# Reading the interface between a nanobody and an AlpA family regulator

The starting design is a 120-residue nanobody against an AlpA family phage regulatory protein from Rhodobacterales. None of these binders has been made or assayed, so every structure and binding effect is a prediction.

Target sequence: MTQNATKSDLDTAARSKSGPDSLNGQTFLRDTQVAQRYGVSRVTIWRWVKDGHAFPKPIKLTDAVTRWKLSDLEAWEAARAAA

Starting nanobody: QVQLVESGGGLVQAGGSLRLSCAASGSISHIFLMGWYRQAPGKQREVVATSRSGGRIKYADSVKGRFTISRDNDKNTVDLQMNNLKPEDTADYYCRALIFSPDGNEYDYWGQGTQVTVSS

Numbering runs sequentially along each chain, without an antibody scheme. The nanobody's CDR1 and CDR2 loops lie around target Arg37, Tyr38 and Glu77. In CDR3, Phe100 rests against target Tyr38, Trp48 and Trp76, and Glu106 forms a salt bridge with target Arg80. Binder Tyr37 and Arg96 hydrogen-bond to the backbone of target Ala81.

Each mutant is built on and compared with the reference, the best design so far. All mutations are in the binder.

## 1. H30Y, F32H, S53H and R56D

Problem: What do these CDR1 and CDR2 mutations do together?

Solution: They are predicted to destabilize the complex. The mutant cannot be placed reliably, so its contacts are unknown. Losing Phe32's packing against target Tyr38, or reversing the charge that paired with target Glu74, could contribute.

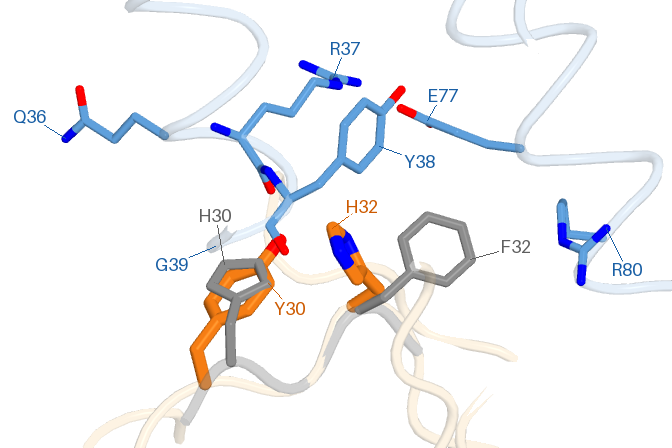
H30Y and F32H overlaid on the earlier pose near target Arg37, Tyr38 and Glu77, with old side chains gray, new ones orange and target residues blue. Only one of the repeated predictions is pictured each time, with dashes for its possible hydrogen bonds; some don't hold up in repeat predictions, and the text doesn't count them.

## 2. S53P

Problem: How does proline fare in CDR2?

Solution: S53P is predicted to stabilize the complex and becomes the reference. Serine hydrogen-bonded to the backbone of target Arg37, whereas proline lies against target Tyr38 and Glu77. Binder Phe32 also gains target Trp76 and Arg80, though His30 loses some packing. A rigid, nonpolar ring may suit this partly aromatic surface.

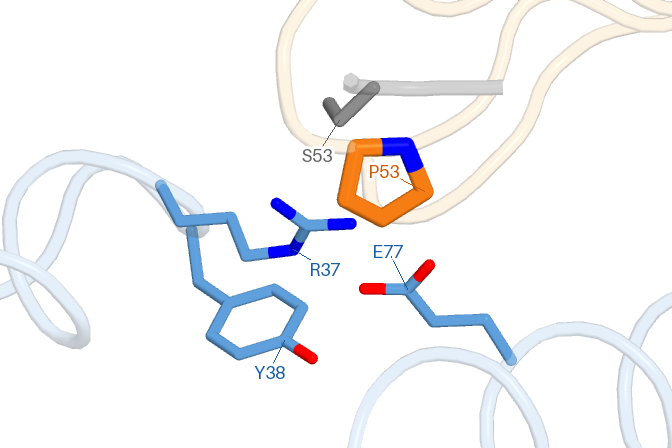
S53P with target Arg37, Tyr38 and Glu77.

## 3. R52L and D103Y

Problem: What follows from removing charges in CDR2 and CDR3?

Solution: The pair is predicted to stabilize the complex and is carried forward. Leu52, like the arginine in the reference, only grazes the target. Tyr103 turns a marginal contact with target Arg47 into a backbone hydrogen bond, which binder Pro102 gives up. Neither mutation can be credited alone.

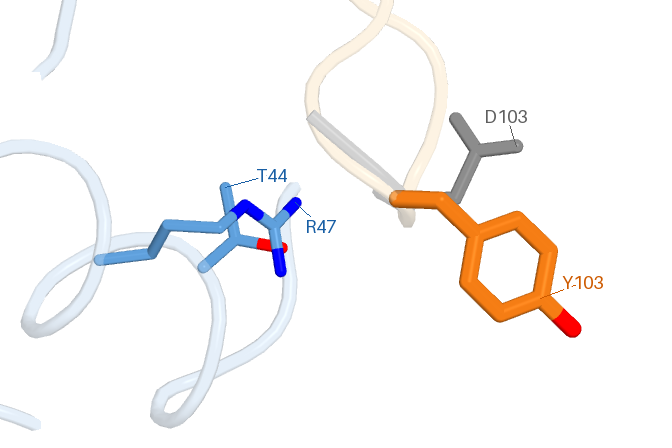
D103Y near target Thr44 and Arg47, with the old binder overlaid on the new pose.

## 4. L52E, P53W, G54T and L98I

Problem: What happens when CDR2 changes alongside one CDR3 residue?

Solution: Strong destabilization is predicted. No dependable pose emerges. Tryptophan may crowd proline's place against target Arg37, Tyr38 and Glu77, and binder Glu52 could repel target Glu77.

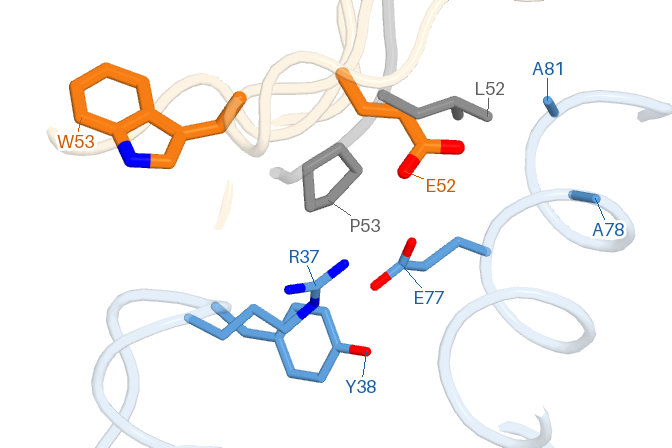
P53W and L52E overlaid on the earlier pose near target Arg37, Tyr38 and Glu77.

## 5. F100L, S101T, P102D and N105L

Problem: How does the complex respond to a reworked CDR3?

Solution: This mutant is predicted to stabilize the complex and becomes the reference. Leu100 keeps phenylalanine's contacts with target His53 and Trp76, but not Trp48. Thr101's backbone bonds to target Trp48 and His53, where serine made only glancing contact elsewhere. Asp102 trades proline's bonds to target Ser41 and Thr44 for Thr44 packing and a backbone bond to Trp48. Leu105 brushes target His53, to which binder Glu106 now hydrogen-bonds. The loop seems to have reseated as a unit.

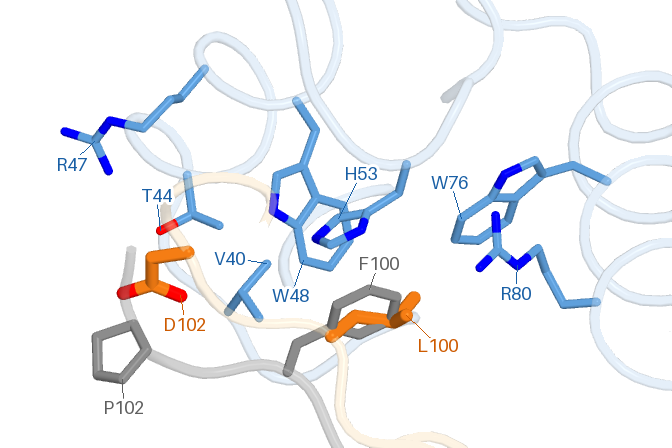
F100L and P102D near target Thr44, Trp48, His53 and Trp76, with the old binder overlaid on the new pose.

## 6. R56W and R96N

Problem: What comes of replacing arginines in CDR2 and CDR3?

Solution: The mutations are predicted to destabilize the complex severely. The binder's placement becomes uncertain. In the reference, Arg56 forms a salt bridge with target Glu77, and Arg96 bonds to the backbone of target Arg80 and Ala81. Tryptophan lacks the charge, and asparagine probably lacks the reach.

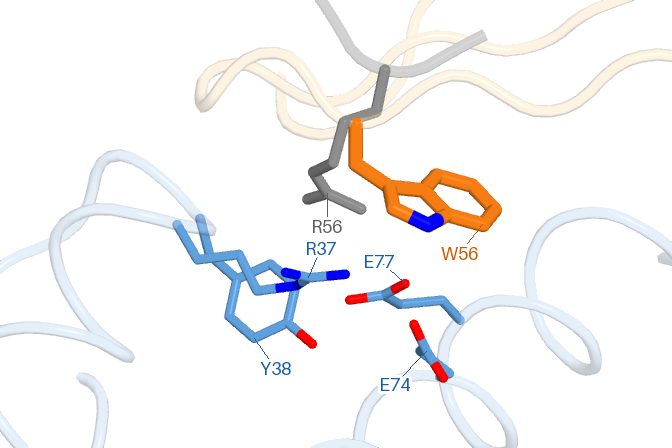
R56W with target Arg37, Tyr38, Glu74 and Glu77.

## 7. L52R, P53S, T101G and D102P

Problem: What if three starting residues return, with glycine at 101?

Solution: A large destabilization is predicted. There is no trustworthy pose to inspect. Proline has no backbone NH and glycine adds flexibility, so the CDR3 bonds to target Trp48 and His53 may suffer. Serine also removes the ring that met target Tyr38.

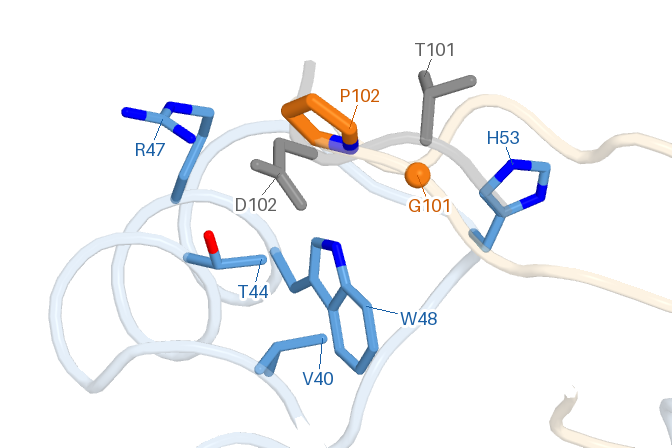
D102P and T101G near target Thr44, Trp48 and His53.

## 8. L33V

Problem: What does shortening this CDR1 side chain do?

Solution: L33V is predicted to destabilize the complex greatly. Valine still meets target Ala81, as leucine did. Elsewhere, binder Arg96 loses its bond to target Arg80 and Glu106 leaves target His53, while Phe32 and Pro53 gain contacts. Leucine may set how the whole binder sits, though the local contact does not explain the result.

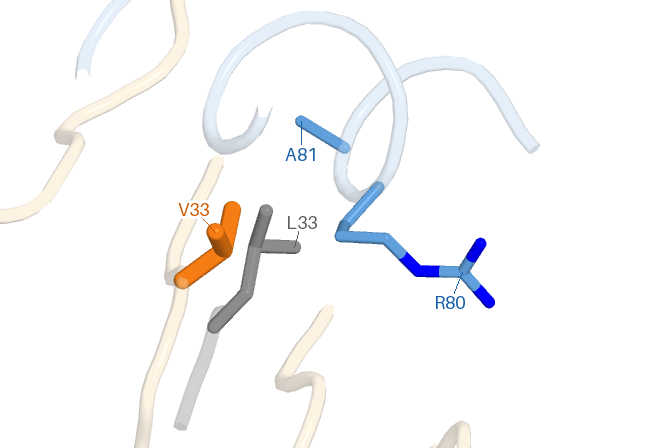
L33V with target Arg80 and Ala81.

## 9. T101Y

Problem: How does an aromatic side chain fare at this CDR3 position?

Solution: Tyrosine is predicted to destabilize the complex markedly. The backbone bond to target His53 survives, but both binder residues 101 and 102 lose theirs to target Trp48. Asp102 gains a salt bridge with target Arg47, apparently too little to compensate.

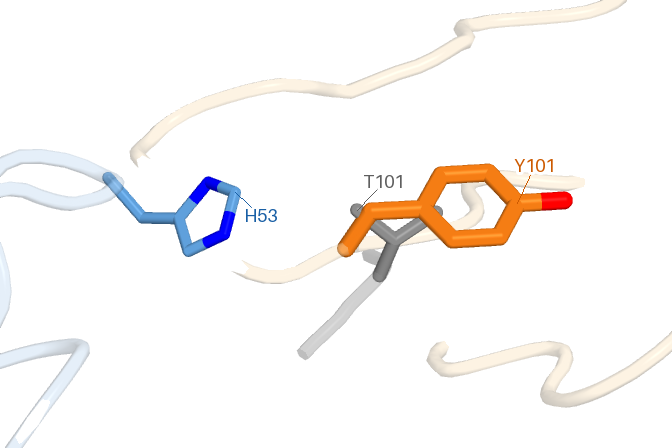
T101Y with target His53.

## 10. R96L

Problem: What does leucine do at the base of CDR3?

Solution: On its own, R96L is predicted to destabilize the complex severely. The mutant finds no reliable placement. Leucine's side chain cannot donate hydrogen bonds, suggesting that arginine's hold on the backbone of target Arg80 and Ala81 is an important anchor.

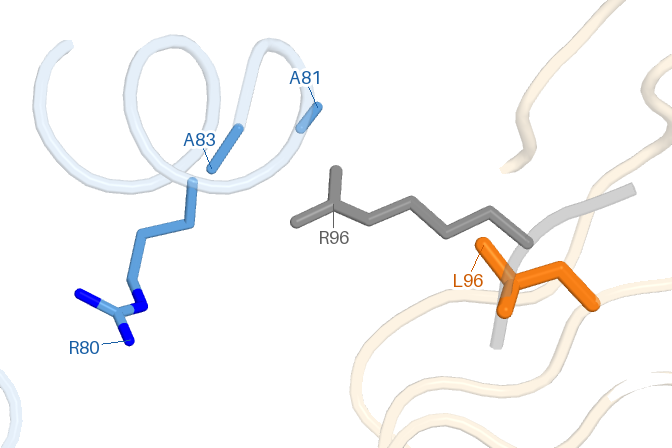
R96L with target Arg80, Ala81 and Ala83.

## 11. T50D, L52G, G54S and R96Q

Problem: How does glutamine at 96 fare alongside these CDR2 mutations?

Solution: The set is predicted to destabilize the complex strongly. Its pose is unresolved. Glutamine is shorter than arginine and uncharged, so it may miss the target backbone, while glycine removes the side chain that met target Glu77. The causes cannot be separated.

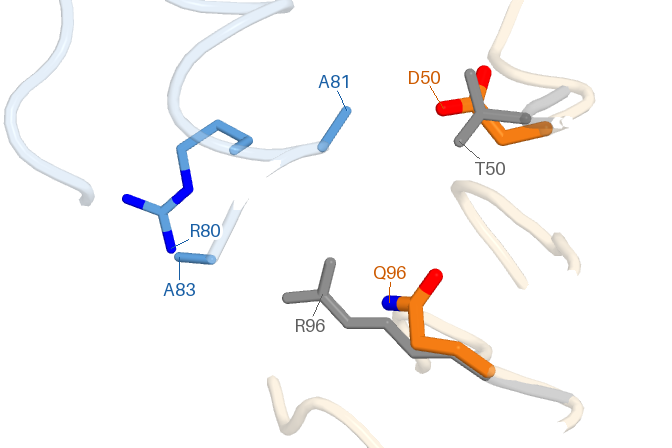
R96Q and T50D overlaid on the earlier pose near target Arg80, Ala81 and Ala83.

## 12. R56K and D108K

Problem: What do lysines in CDR2 and CDR3 do?

Solution: The prediction is a strongly destabilized complex. Lys56 pairs with target Glu74 instead of Glu77 and loses arginine's packing against target Arg37, while staying near that like charge. Lys108 skims target Ala83, where aspartate had no lasting contact. CDR3 also loses bonds to target Trp48 and His53. Keeping a positive charge at 56 is not enough in this pair.

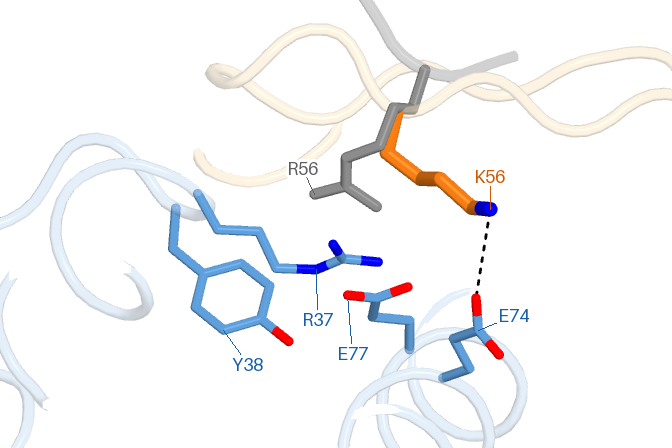
R56K with target Arg37, Tyr38, Glu74 and Glu77.

## 13. T101N

Problem: What happens with another small polar residue here?

Solution: Asparagine is predicted to destabilize the complex. It keeps the backbone bond to target Trp48 but loses the one to His53. Binder Leu100 and Glu106 also lose interactions with that histidine. The side chain at 101 seems to act by positioning the loop.

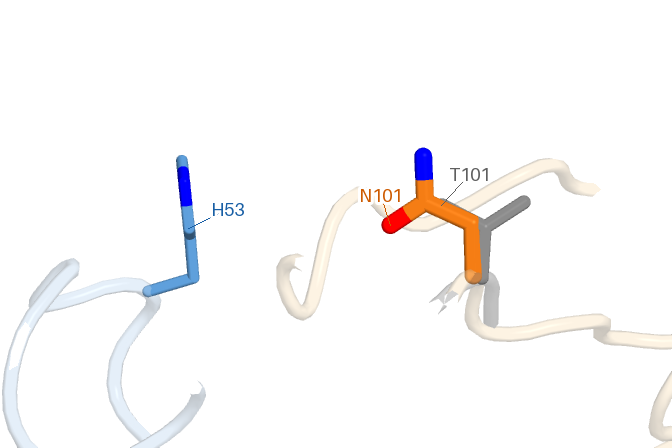
T101N with target His53.

## 14. F32T and D108E

Problem: What follows from a smaller CDR1 residue and a longer CDR3 acid?

Solution: Together they are predicted to destabilize the complex substantially. Phe32 lay against target Tyr38 and Trp76, whereas threonine makes no lasting contact, and CDR3 loosens its hold on target His53. Neither acid at 108 engages the target, making the lost ring the likelier cause.

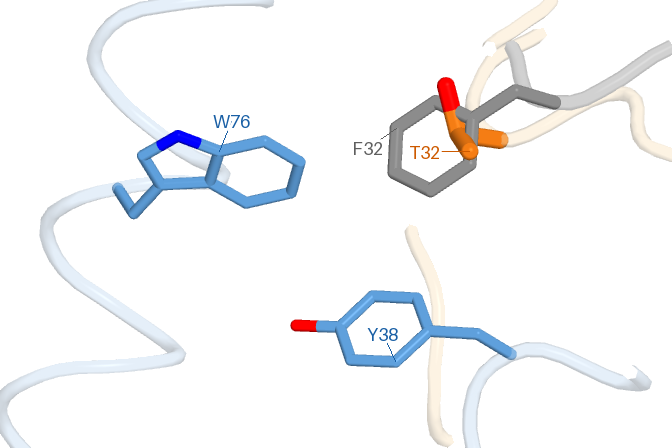
F32T with target Tyr38 and Trp76.

## 15. P53T and L100S

Problem: How do hydroxyl side chains fare in CDR2 and CDR3?

Solution: They are predicted to destabilize the complex sharply. No credible pose results. Pro53 covered target Tyr38, and Leu100 covered target His53 and Trp76. Small polar groups probably suit these aromatic surfaces less well.

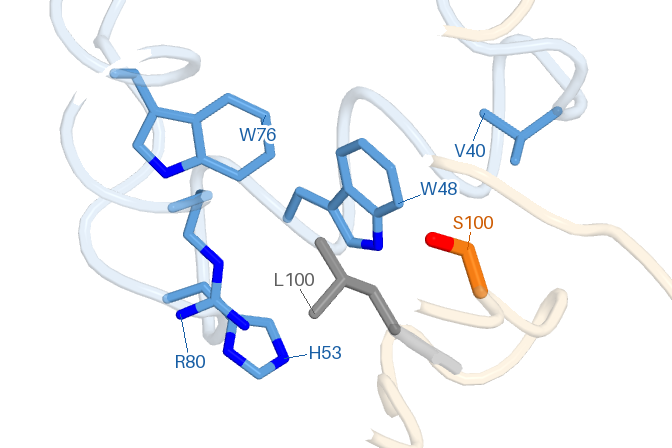
L100S near target Trp48, His53 and Trp76.

## 16. L52I, L100F, E106T and D108Y

Problem: What if phenylalanine returns to CDR3 with these other mutations?

Solution: Here the complex is predicted to be far less stable. The binder cannot be positioned with confidence. Earlier designs accommodated Phe100, so suspicion also falls on E106T, which removes the carboxylate that engaged target His53 and Arg80. No single mutation is isolated.

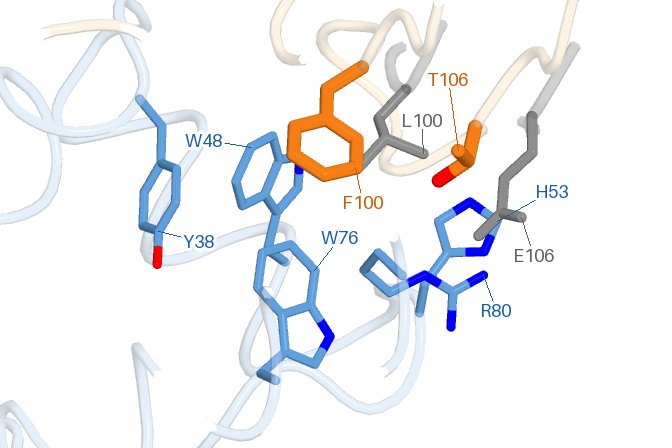
L100F and E106T near target Trp48, His53, Trp76 and Arg80.

## 17. G54D and T101E

Problem: What do added acids in CDR2 and CDR3 do?

Solution: Predicted stability is essentially unchanged, and the reference stays. Asp54 rests against target Arg37, which glycine only skimmed. Glu101 keeps threonine's backbone bonds to target Trp48 and His53, while Asp102 loses its Trp48 bond and gains Arg47 packing. Gains and losses may cancel.

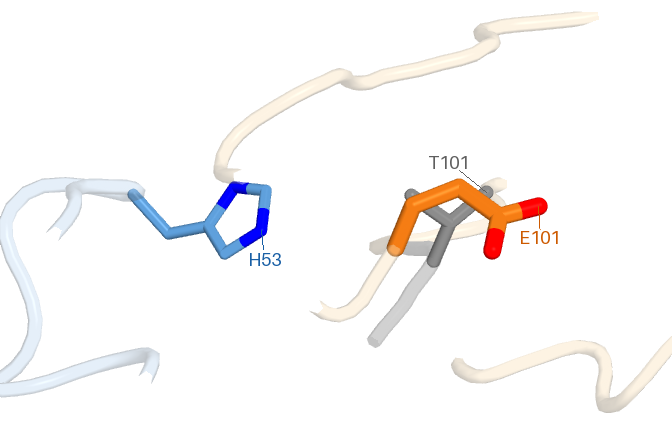
T101E with target His53.

## 18. H30N and G54A

Problem: What is the effect of these CDR1 and CDR2 mutations?

Solution: They are predicted to stabilize the complex and are kept. Neither histidine nor asparagine at 30 makes lasting contact. Ala54 brushes target Gln36 as well as Arg37. Alanine might stiffen the loop, but the contacts do not explain the gain.

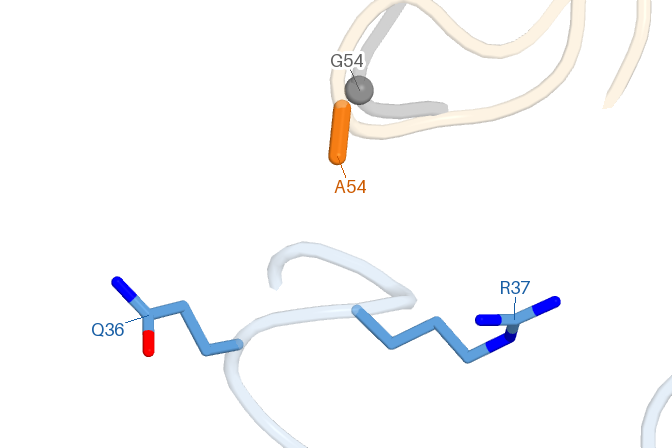
G54A with target Gln36 and Arg37.

## What this target wants from a binder

Mutant 18 is the best design overall, with a confidently modelled interface and a complex predicted to be far more stable than the starting one. It carries H30N, R52L, S53P, G54A, F100L, S101T, P102D, D103Y and N105L.

Final nanobody: QVQLVESGGGLVQAGGSLRLSCAASGSISNIFLMGWYRQAPGKQREVVATSLPAGRIKYADSVKGRFTISRDNDKNTVDLQMNNLKPEDTADYYCRALILTDYGLEYDYWGQGTQVTVSS

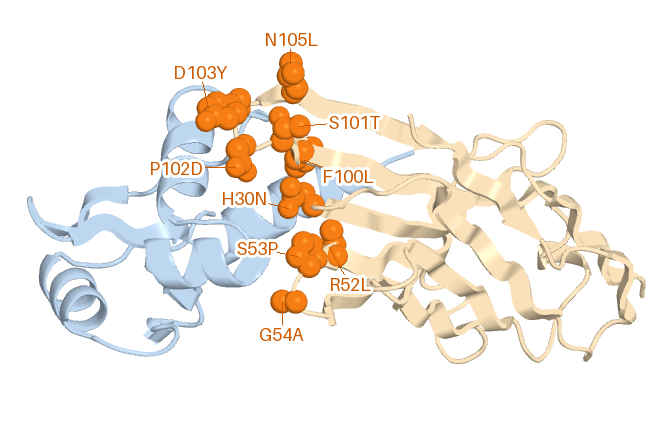
The final complex, with the target pale blue, the binder pale orange and side chains that differ from the start as orange spheres.

The predictions favor nonpolar cover for the target's aromatic residues: binder Phe32 on Tyr38 and Trp76, Pro53 on Tyr38, and Leu100 on Trp48, His53 and Trp76. They also favor the full length of Leu33 beside target Ala81.

Long charged side chains supply the modelled anchors. Binder Arg96 holds the target backbone near Arg80, Arg56 pairs with target Glu77, and Glu106 links target His53 and Arg80. At 101, the predictions favor a residue that preserves the backbone bonds to both target Trp48 and His53, as threonine does and glutamate does alongside G54D.

The clearest things to avoid, each predicted to be harmful alone, are valine at 33, leucine at 96, and tyrosine or asparagine at 101. Evidence from combined mutations also argues, less firmly, against small polar residues at 32 and 100 and against replacing Arg56 or Glu106.